Student: A lysine stands out on one strand of this target, a PilZ domain-containing protein, where it meets aspartates from an antibody Fv.

The target is: MIELRKSPRITVTWRAGVKLPDGKLVLAKLVNISAEGVLLHTTENLIPQRSYPMLIEIPGIFQESQIYKVSCKGTIRHAILSGEVYHVGIQLSEMSELHTELVTAWISKTAHLS

The starting antibody is: VH: QVQLQESGPGLVKPSETLSLTCTVSGFSLSDNELHWVRQAPGKGLEWLGVIDIFDFTDYNTPFTSRLTISVDTSKNQFSLKLSSVTAADTAVYYCARNGYDDDFHWGQGTLVTVSS VL: EIVLTQSPDFQSVTPKEKVTITCRASQSILRGLHWYQQKPDQSPKLLIKHASTLESGIPSRFSGSGSGTDFTLTINSLEAEDAATYYCQQGLVFPFTFGQGTKLEIK

Co-folded model of the target and the binder:
């Protein structure tokens, strides 16, 4: 039984993008993910409490060369400068049930390996 | 309410470029996947390609050298260009949009005939 | 490329009977299978998404099931208006692909 208070997070090296209101595209490295949120590394300062359209590239569970492109929205919860890179915590929303199942499957696969 | 309408010439000569435009309303082009699908007369549905919210494209393998999908947000339009057409490209062409919850919406389709 | 194979290609059915259409994927697509209805001279109409989720406005006689590679569309009591061609489509991985279609006619 998984605790309802905190979803597990897994460490990944996936790609993500954030679309700013002016149309600027911010490419980022997705470094961990849970069912509810992600941590990104990017050179752009993203404003907390703002919500942005996002695209996340998720590898296939069985064939990692197969890339699923997941559209969602993300609300910036914090952005912390560490060196020259912002560490950005994002709460995910507006993700399809199918894509949420994909993320959950990755979390389950990784949890069994630890 | 989401609406999509295809427009363009109904007749295109072989070896020329087929150009279609999809005019949209009820959703933002910049927040949606924008797709083209076709159906040859009496045949099944064939996915052509997509342009995503970051303007990256994915084209079905047979079309990678001939297909271009683009967006003009100032006109609420996205477009298809298919070069070097033959009679095999005769079909009803549909534009479609897919939102965050896989809520695919289709245009009404436009018949394009490739004939000398 | 993920190939979708529908069965049957064609079926003639008496009103009020139960109709079952299957779709098999060449590899697992999880629940990323959608069902469309297309009547002559019309665009395809989404009936069911994510294998089993009925779209708003679609009659409850339609249902879908399955995951992985084997999927089923069921019409529990066929109405005359259900005469159409039905397609499955995988929407998990580009390129998106469609099944070859199943044409339903009313006896």

How do they fit together?

Tutor: Every structure and outcome here reflects a prediction model's view of the interface, and none is a laboratory measurement. Numbering runs sequentially along each chain, without an antibody scheme. Your lysine, target Lys69, forms salt bridges with heavy-chain Asp52 and Asp58. The heavy chain mostly covers the target's strands, while the light chain reaches a helix carrying target Leu98 and Glu101. We compare each candidate with the reference, the best design so far.

Student: What is the expected outcome of heavy-chain p.Asp31Glu + p.Phe54Asn?

Tutor: Binding is likely impaired relative to the reference. Heavy-chain Phe54, in CDR-H2, rests against target Gly17, Val18, Leu25 and Leu55, while heavy-chain Asp31 only grazes target Pro53. The candidate has no reliable modelled position. Polar asparagine probably suits that greasy patch poorly, though the pair does not separate the mutations.

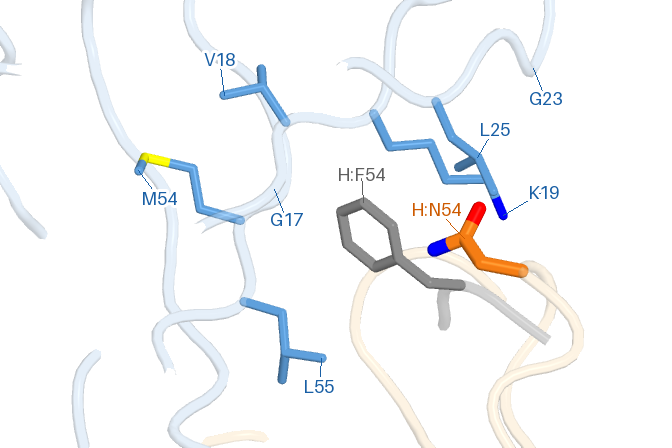
Heavy-chain p.Phe54Asn is overlaid on the reference pose, with the old side chain gray, the new one orange, and target residues including Val18, Leu25 and Leu55 blue. In every panel, a dashed line is a polar contact in that particular model; some don't hold up in repeat predictions, and the text doesn't count them.

Student: Is it true that heavy-chain p.Asp101Gln would leave binding unaffected?

Tutor: No, predicted binding rises sharply. In CDR-H3, the aspartate hardly reaches target Ser96, whereas glutamine hydrogen-bonds to target Glu94. Replacing a negative charge near that glutamate with a longer, neutral hydrogen-bond donor plausibly explains the gain. Heavy-chain Phe54 also gains contact with target Lys19 and Met54, and heavy-chain Phe56 with target Leu25. This becomes the reference.

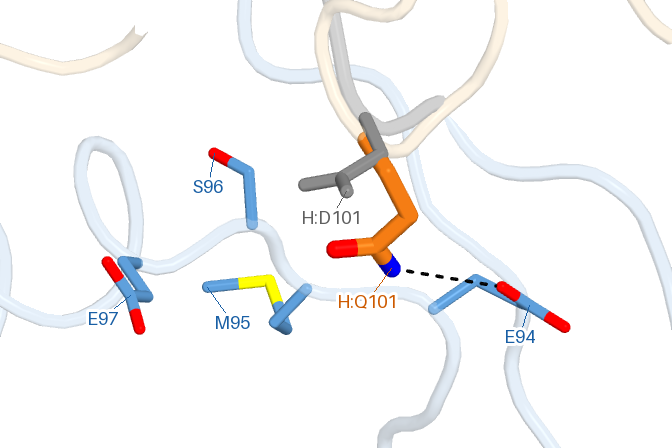
Heavy-chain p.Asp101Gln is shown beside target Glu94, Met95, Ser96 and Glu97.

Student: How does predicted affinity change with heavy-chain p.Phe54Tyr?

Tutor: Predicted affinity falls steeply. Phenylalanine lies across the strand patch around target Val18, Leu25 and Leu55, and with tyrosine the antibody cannot be placed confidently. Only a hydroxyl is added, so I infer that the patch lacks either room for it or a partner to offset burying it.

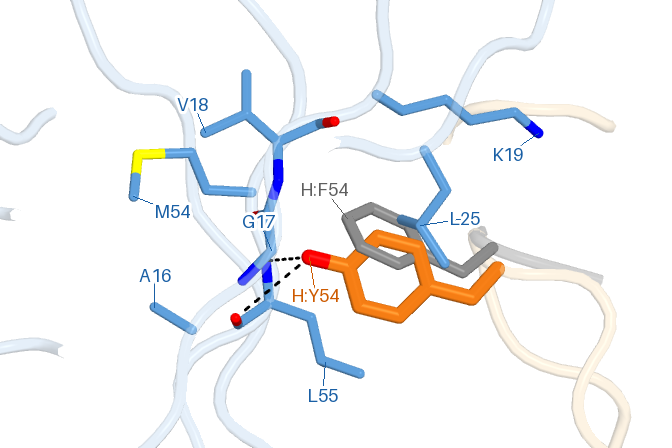
Heavy-chain p.Phe54Tyr is shown with target Gly17, Val18, Leu25 and Leu55.

Student: Is the interaction likely to be reinforced by heavy-chain p.Tyr100Ala + light-chain p.Leu30Phe?

Tutor: No, it is likely undermined severely. Heavy-chain Tyr100 spans target Ser71, Cys72, Lys73 and Glu94, and light-chain Leu30 leans on target Leu102. No dependable complex emerges for the candidate. Alanine cannot cover the surface a ring does, which makes it a suspect, but neither mutation is isolated here.

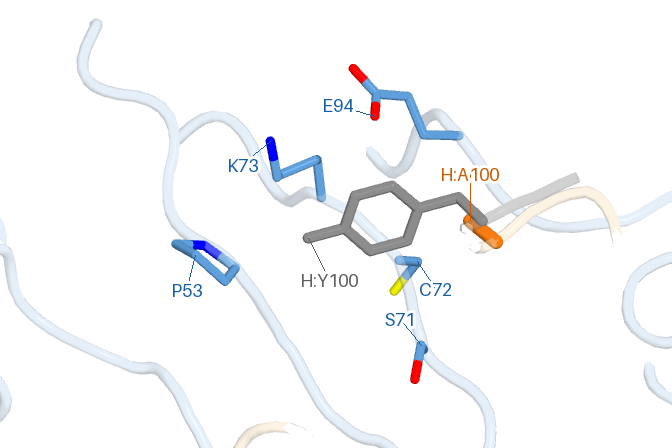
Heavy-chain p.Tyr100Ala is shown with target Ser71, Cys72, Lys73 and Glu94.

Student: Should I expect heavy-chain p.Phe54Pro + p.Asp102Ser to boost binding?

Tutor: No, expect a large decline. Heavy-chain Asp102 only brushes target Ser96 and Leu98, whereas heavy-chain Phe54 covers the hydrophobic patch. Proline removes the aromatic ring and constrains the loop backbone, so it may be the costlier change. The new contacts are too uncertain to check this.

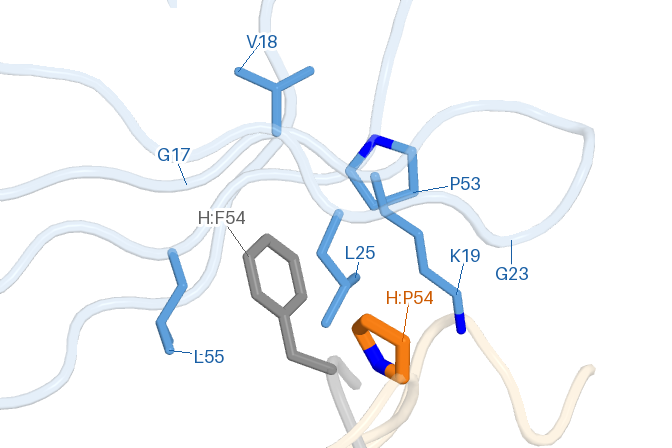
Heavy-chain p.Phe54Pro is overlaid on the reference pose near target Val18, Leu25 and Leu55.

Student: With heavy-chain p.Asp31Ile + p.Phe54Tyr, does the antibody become less sticky toward the target?

Tutor: Yes, it is predicted to be much less sticky. Heavy-chain Asp31 sits at the fringe of target Pro53 and Lys73, and again the candidate finds no convincing placement. The tyrosine is already very damaging alone, so we learn little about the isoleucine.

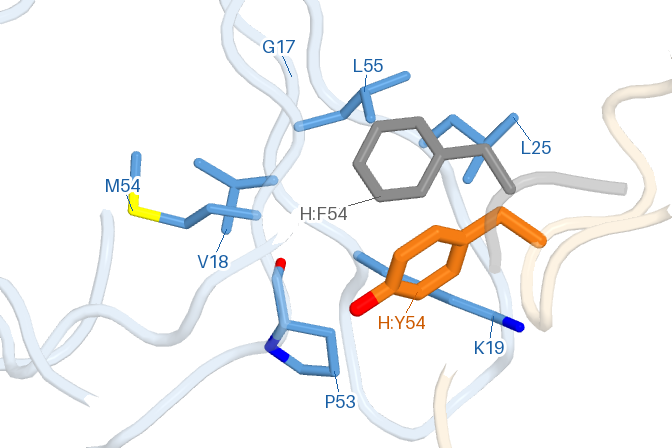
Heavy-chain p.Phe54Tyr is overlaid on the reference pose near target Val18, Leu25, Met54 and Leu55.

Student: What outcome is expected for heavy-chain p.Tyr100Phe + p.Gln101Ile?

Tutor: Binding is likely much impaired relative to the reference. Phenylalanine keeps the tyrosine's packing and adds a hydrogen bond between its backbone and that of target Ser96. Heavy-chain Ser30 also gains a backbone hydrogen bond with target Lys19. Isoleucine, however, loses the bond to target Glu94 and scarcely meets Ser96. That loss may outweigh the gains, although the missing tyrosine hydroxyl could matter too.

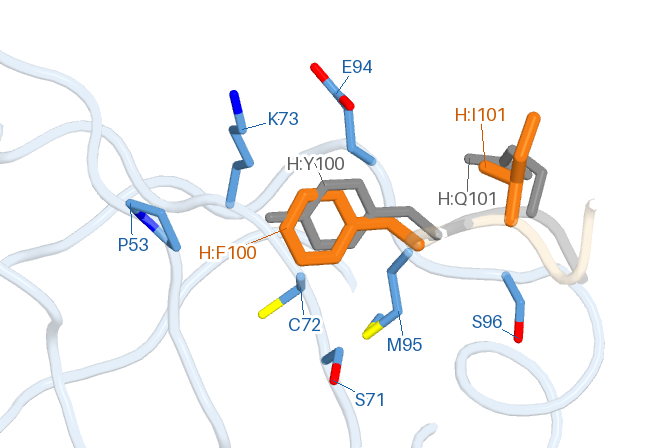
Heavy-chain p.Tyr100Phe + p.Gln101Ile is shown with target Ser71, Lys73, Glu94 and Ser96.

Student: Would heavy-chain p.Ser30Trp + p.Phe54Thr leave binding unaffected?

Tutor: No, predicted binding drops greatly. In the reference, heavy-chain Ser30 just skims target Lys19; the candidate's arrangement is unresolved. Threonine is probably too small and polar to replace phenylalanine on the hydrophobic patch, and bulky tryptophan might add crowding.

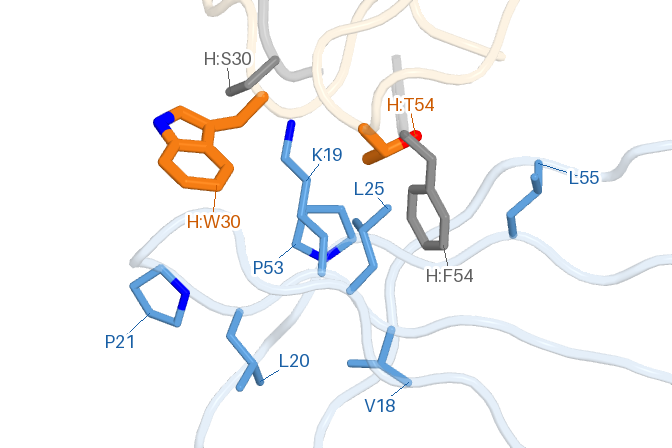
Heavy-chain p.Ser30Trp + p.Phe54Thr is overlaid on the reference pose near target Lys19, Pro21, Leu25 and Leu55.

Student: Describe the change in predicted affinity from heavy-chain p.Phe54Gln + light-chain p.Phe94Tyr.

Tutor: Predicted affinity falls a long way. Light-chain Phe94 has only marginal contact with target Lys69, and the candidate gives no trustworthy geometry. Glutamine would bring another polar group to the patch under heavy-chain Phe54, which fits the earlier losses, though the light-chain mutation may contribute.

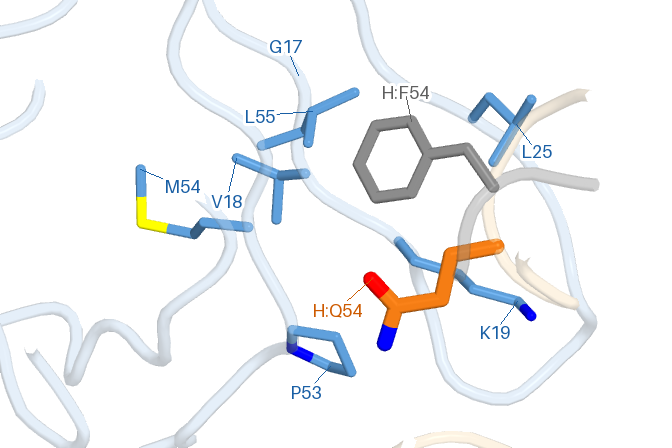
Heavy-chain p.Phe54Gln is overlaid on the reference pose near target Gly17, Val18, Leu25 and Leu55.

Student: Is heavy-chain p.Ile53Val likely to reinforce the interaction?

Tutor: No, it likely undermines it. Both residues make a backbone hydrogen bond with target Lys19, and neighbouring heavy-chain Phe54 even gains contact with target Pro53. Valine is one carbon smaller, but the contacts do not explain the decline.

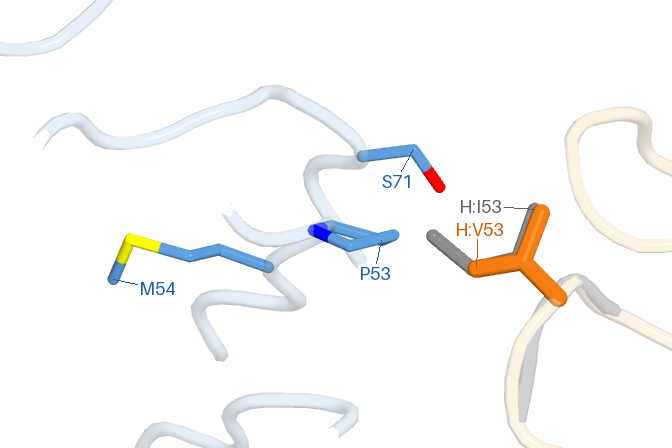
Heavy-chain p.Ile53Val is shown with target Pro53, Met54 and Ser71.

Student: Should I expect a boost from heavy-chain p.Asp31Glu + p.Phe56Thr?

Tutor: Yes, a boost is likely. In CDR-H1, glutamate lies against target Pro53 and forms a salt bridge with target Lys73, both of which aspartate hardly reaches. Threonine gives up the ring's contact with target Leu25 and only grazes Lys69. Heavy-chain Ser30 gains a backbone hydrogen bond with target Lys19, while heavy-chain Phe54 loses target Met54.

Glutamate's extra reach is a plausible cause, though it is not isolated. Its presence here also points to asparagine as the trouble in the first candidate. Both mutations join heavy-chain Gln101 in the new reference.

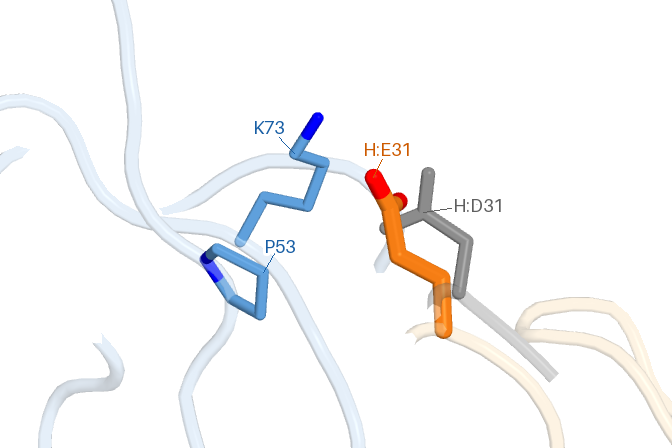
Heavy-chain p.Asp31Glu is shown with target Pro53 and Lys73.

Student: Does heavy-chain p.Gln101Ile make the antibody less sticky?

Tutor: Yes, less sticky in the prediction. The hydrogen bond to target Glu94 disappears, leaving isoleucine in faint contact with that residue and target Ser96. Neither isoleucine nor a charged aspartate can donate a side-chain hydrogen bond, which may be why glutamine outperforms both.

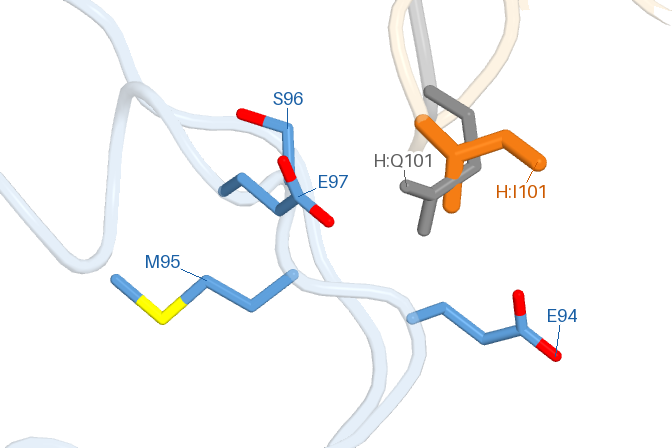
Heavy-chain p.Gln101Ile is shown with target Glu94, Met95, Ser96 and Glu97.

Student: Give me the expected outcome of heavy-chain p.Asp52Tyr + light-chain p.Leu92His.

Tutor: Binding is likely impaired by a wide margin. Tyrosine still touches target Lys69 but cannot keep the aspartate's salt bridge. Histidine retains leucine's contacts with target Tyr68 and Leu98, while being more polar. Some packing appears elsewhere, but light-chain His50 loses target Leu98, and heavy-chain Ser30 loses its bond with target Lys19. The lost charge pair, the poorer hydrophobic match or both could be responsible.

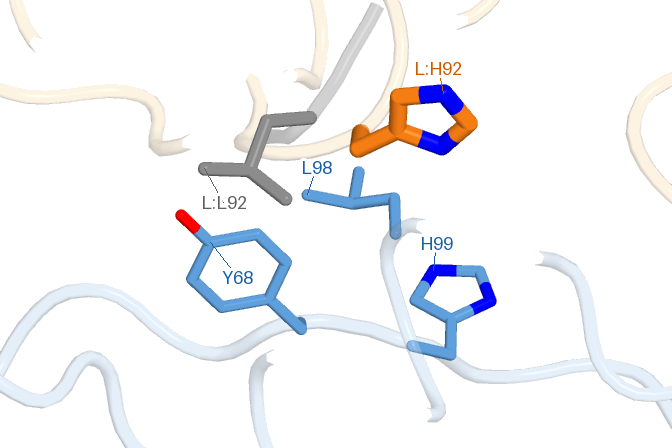
Light-chain p.Leu92His is shown with target Tyr68, Leu98 and His99.

Student: Is it true that heavy-chain p.Ile53Val + p.Phe54Leu would leave binding unaffected?

Tutor: Yes, predicted binding is essentially unaffected. Leucine covers the same patch as phenylalanine, plus target Met54, suggesting that a sizeable nonpolar side chain can serve without being aromatic. Valine keeps the backbone bond and now meets target Pro53 and Ser71.

Nearby contacts shift as well: heavy-chain Asp55 gains a salt bridge with target Lys19 and heavy-chain Glu33 a hydrogen bond with target Ser71, while heavy-chain Asp52 loses its bridge to target Lys69. These exchanges may cancel out. The reference stays.

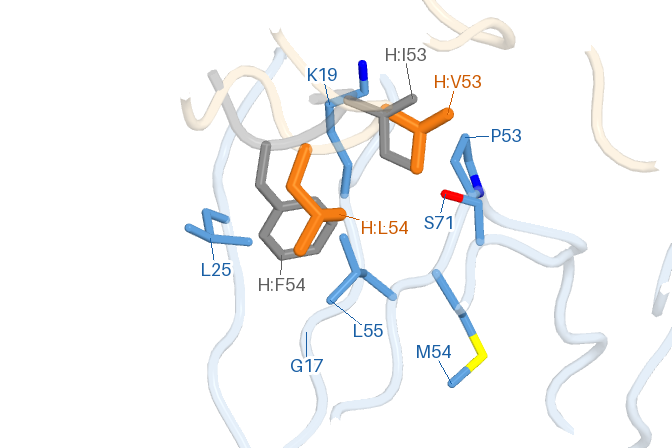
Heavy-chain p.Ile53Val + p.Phe54Leu is shown with target Lys19, Leu25, Pro53, Leu55 and Ser71.

Student: What happens to predicted affinity with heavy-chain p.Glu33Asn?

Tutor: Predicted affinity holds steady. Glutamate only skirts target Lys69 and Ser71, and asparagine only skirts Ser71, so there seems to be little to lose or gain. The mutation is not carried forward.

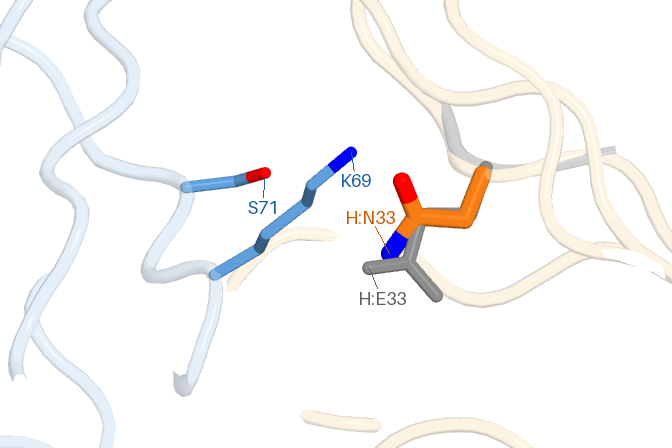
Heavy-chain p.Glu33Asn is shown with target Lys69 and Ser71.

Student: Is the interaction likely to be reinforced by light-chain p.Leu30Phe + p.Gly91Val?

Tutor: Yes, likely reinforced. In CDR-L1, leucine meets target Leu102, whereas phenylalanine also reaches target Ile61 and Glu101. Valine, like the glycine before it, hardly contacts target Leu98. Light-chain Arg31 adds packing against target Leu98 and a backbone hydrogen bond with Glu101, and light-chain Leu92 gains target Leu102.

The ring plausibly fills space beside the helix, though valine could help by shaping CDR-L3. This also suggests that heavy-chain p.Tyr100Ala drives the loss when paired with the same phenylalanine. Both light-chain mutations enter the reference.

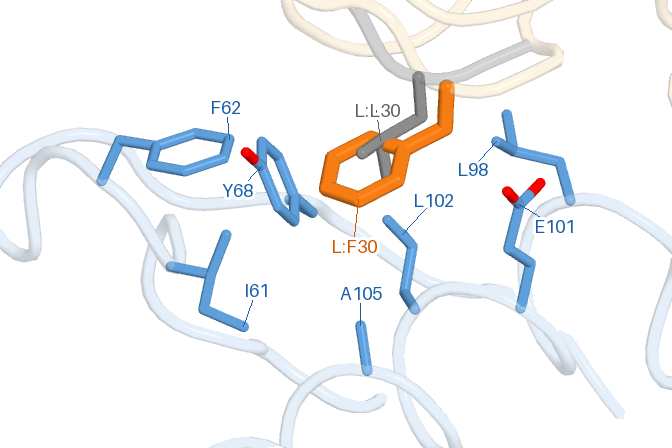
Light-chain p.Leu30Phe is shown with target Ile61, Leu98, Glu101 and Leu102.

Student: Which design ranks best overall?

Tutor: The one carrying heavy-chain p.Asp31Glu + p.Phe56Thr + p.Asp101Gln and light-chain p.Leu30Phe + p.Gly91Val. Its predicted binding is far better than the start's, and its interface is modelled with confidence.

Its sequence is: VH: QVQLQESGPGLVKPSETLSLTCTVSGFSLSENELHWVRQAPGKGLEWLGVIDIFDTTDYNTPFTSRLTISVDTSKNQFSLKLSSVTAADTAVYYCARNGYQDDFHWGQGTLVTVSS VL: EIVLTQSPDFQSVTPKEKVTITCRASQSIFRGLHWYQQKPDQSPKLLIKHASTLESGIPSRFSGSGSGTDFTLTINSLEAEDAATYYCQQVLVFPFTFGQGTKLEIK

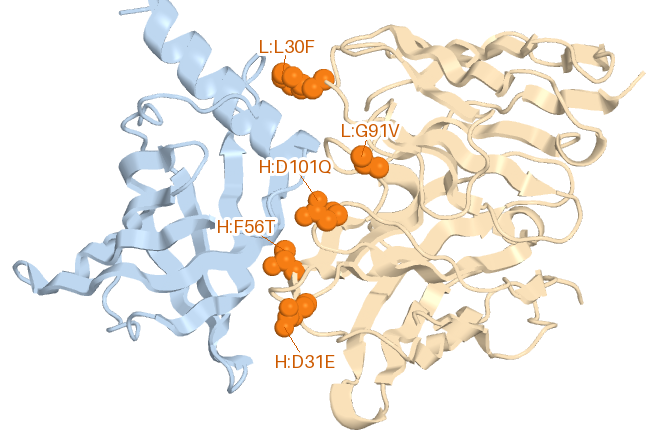
The whole complex is shown with the target pale blue, the antibody pale orange, and side chains that differ from the start as orange spheres.

Student: So what does this target want from a binder?

Tutor: On the strands, the predictions favor a sizeable nonpolar side chain at heavy-chain position 54, against target Val18, Leu25 and Leu55. Phenylalanine serves, as does leucine alongside heavy-chain Val53. They also favor heavy-chain Tyr100 lying across target Ser71 to Lys73, and a neutral donor, heavy-chain Gln101, facing target Glu94. Acidic side chains suit the lysines, with heavy-chain Asp52 and Asp58 at target Lys69 and heavy-chain Glu31 at target Lys73.

Along the helix, they favor hydrophobic cover from light-chain Phe30 and Leu92 around target Leu98 and Leu102, with light-chain Arg31 pairing with target Glu97 and Glu101.

The clearest things to avoid are heavy-chain Tyr54, Asp101 or Ile101, and heavy-chain Val53 on its own. With less certainty, because they come from paired mutations, the predictions also disfavor other polar residues or proline at heavy-chain position 54, removing the ring of heavy-chain Tyr100, and giving up heavy-chain Asp52 together with light-chain Leu92.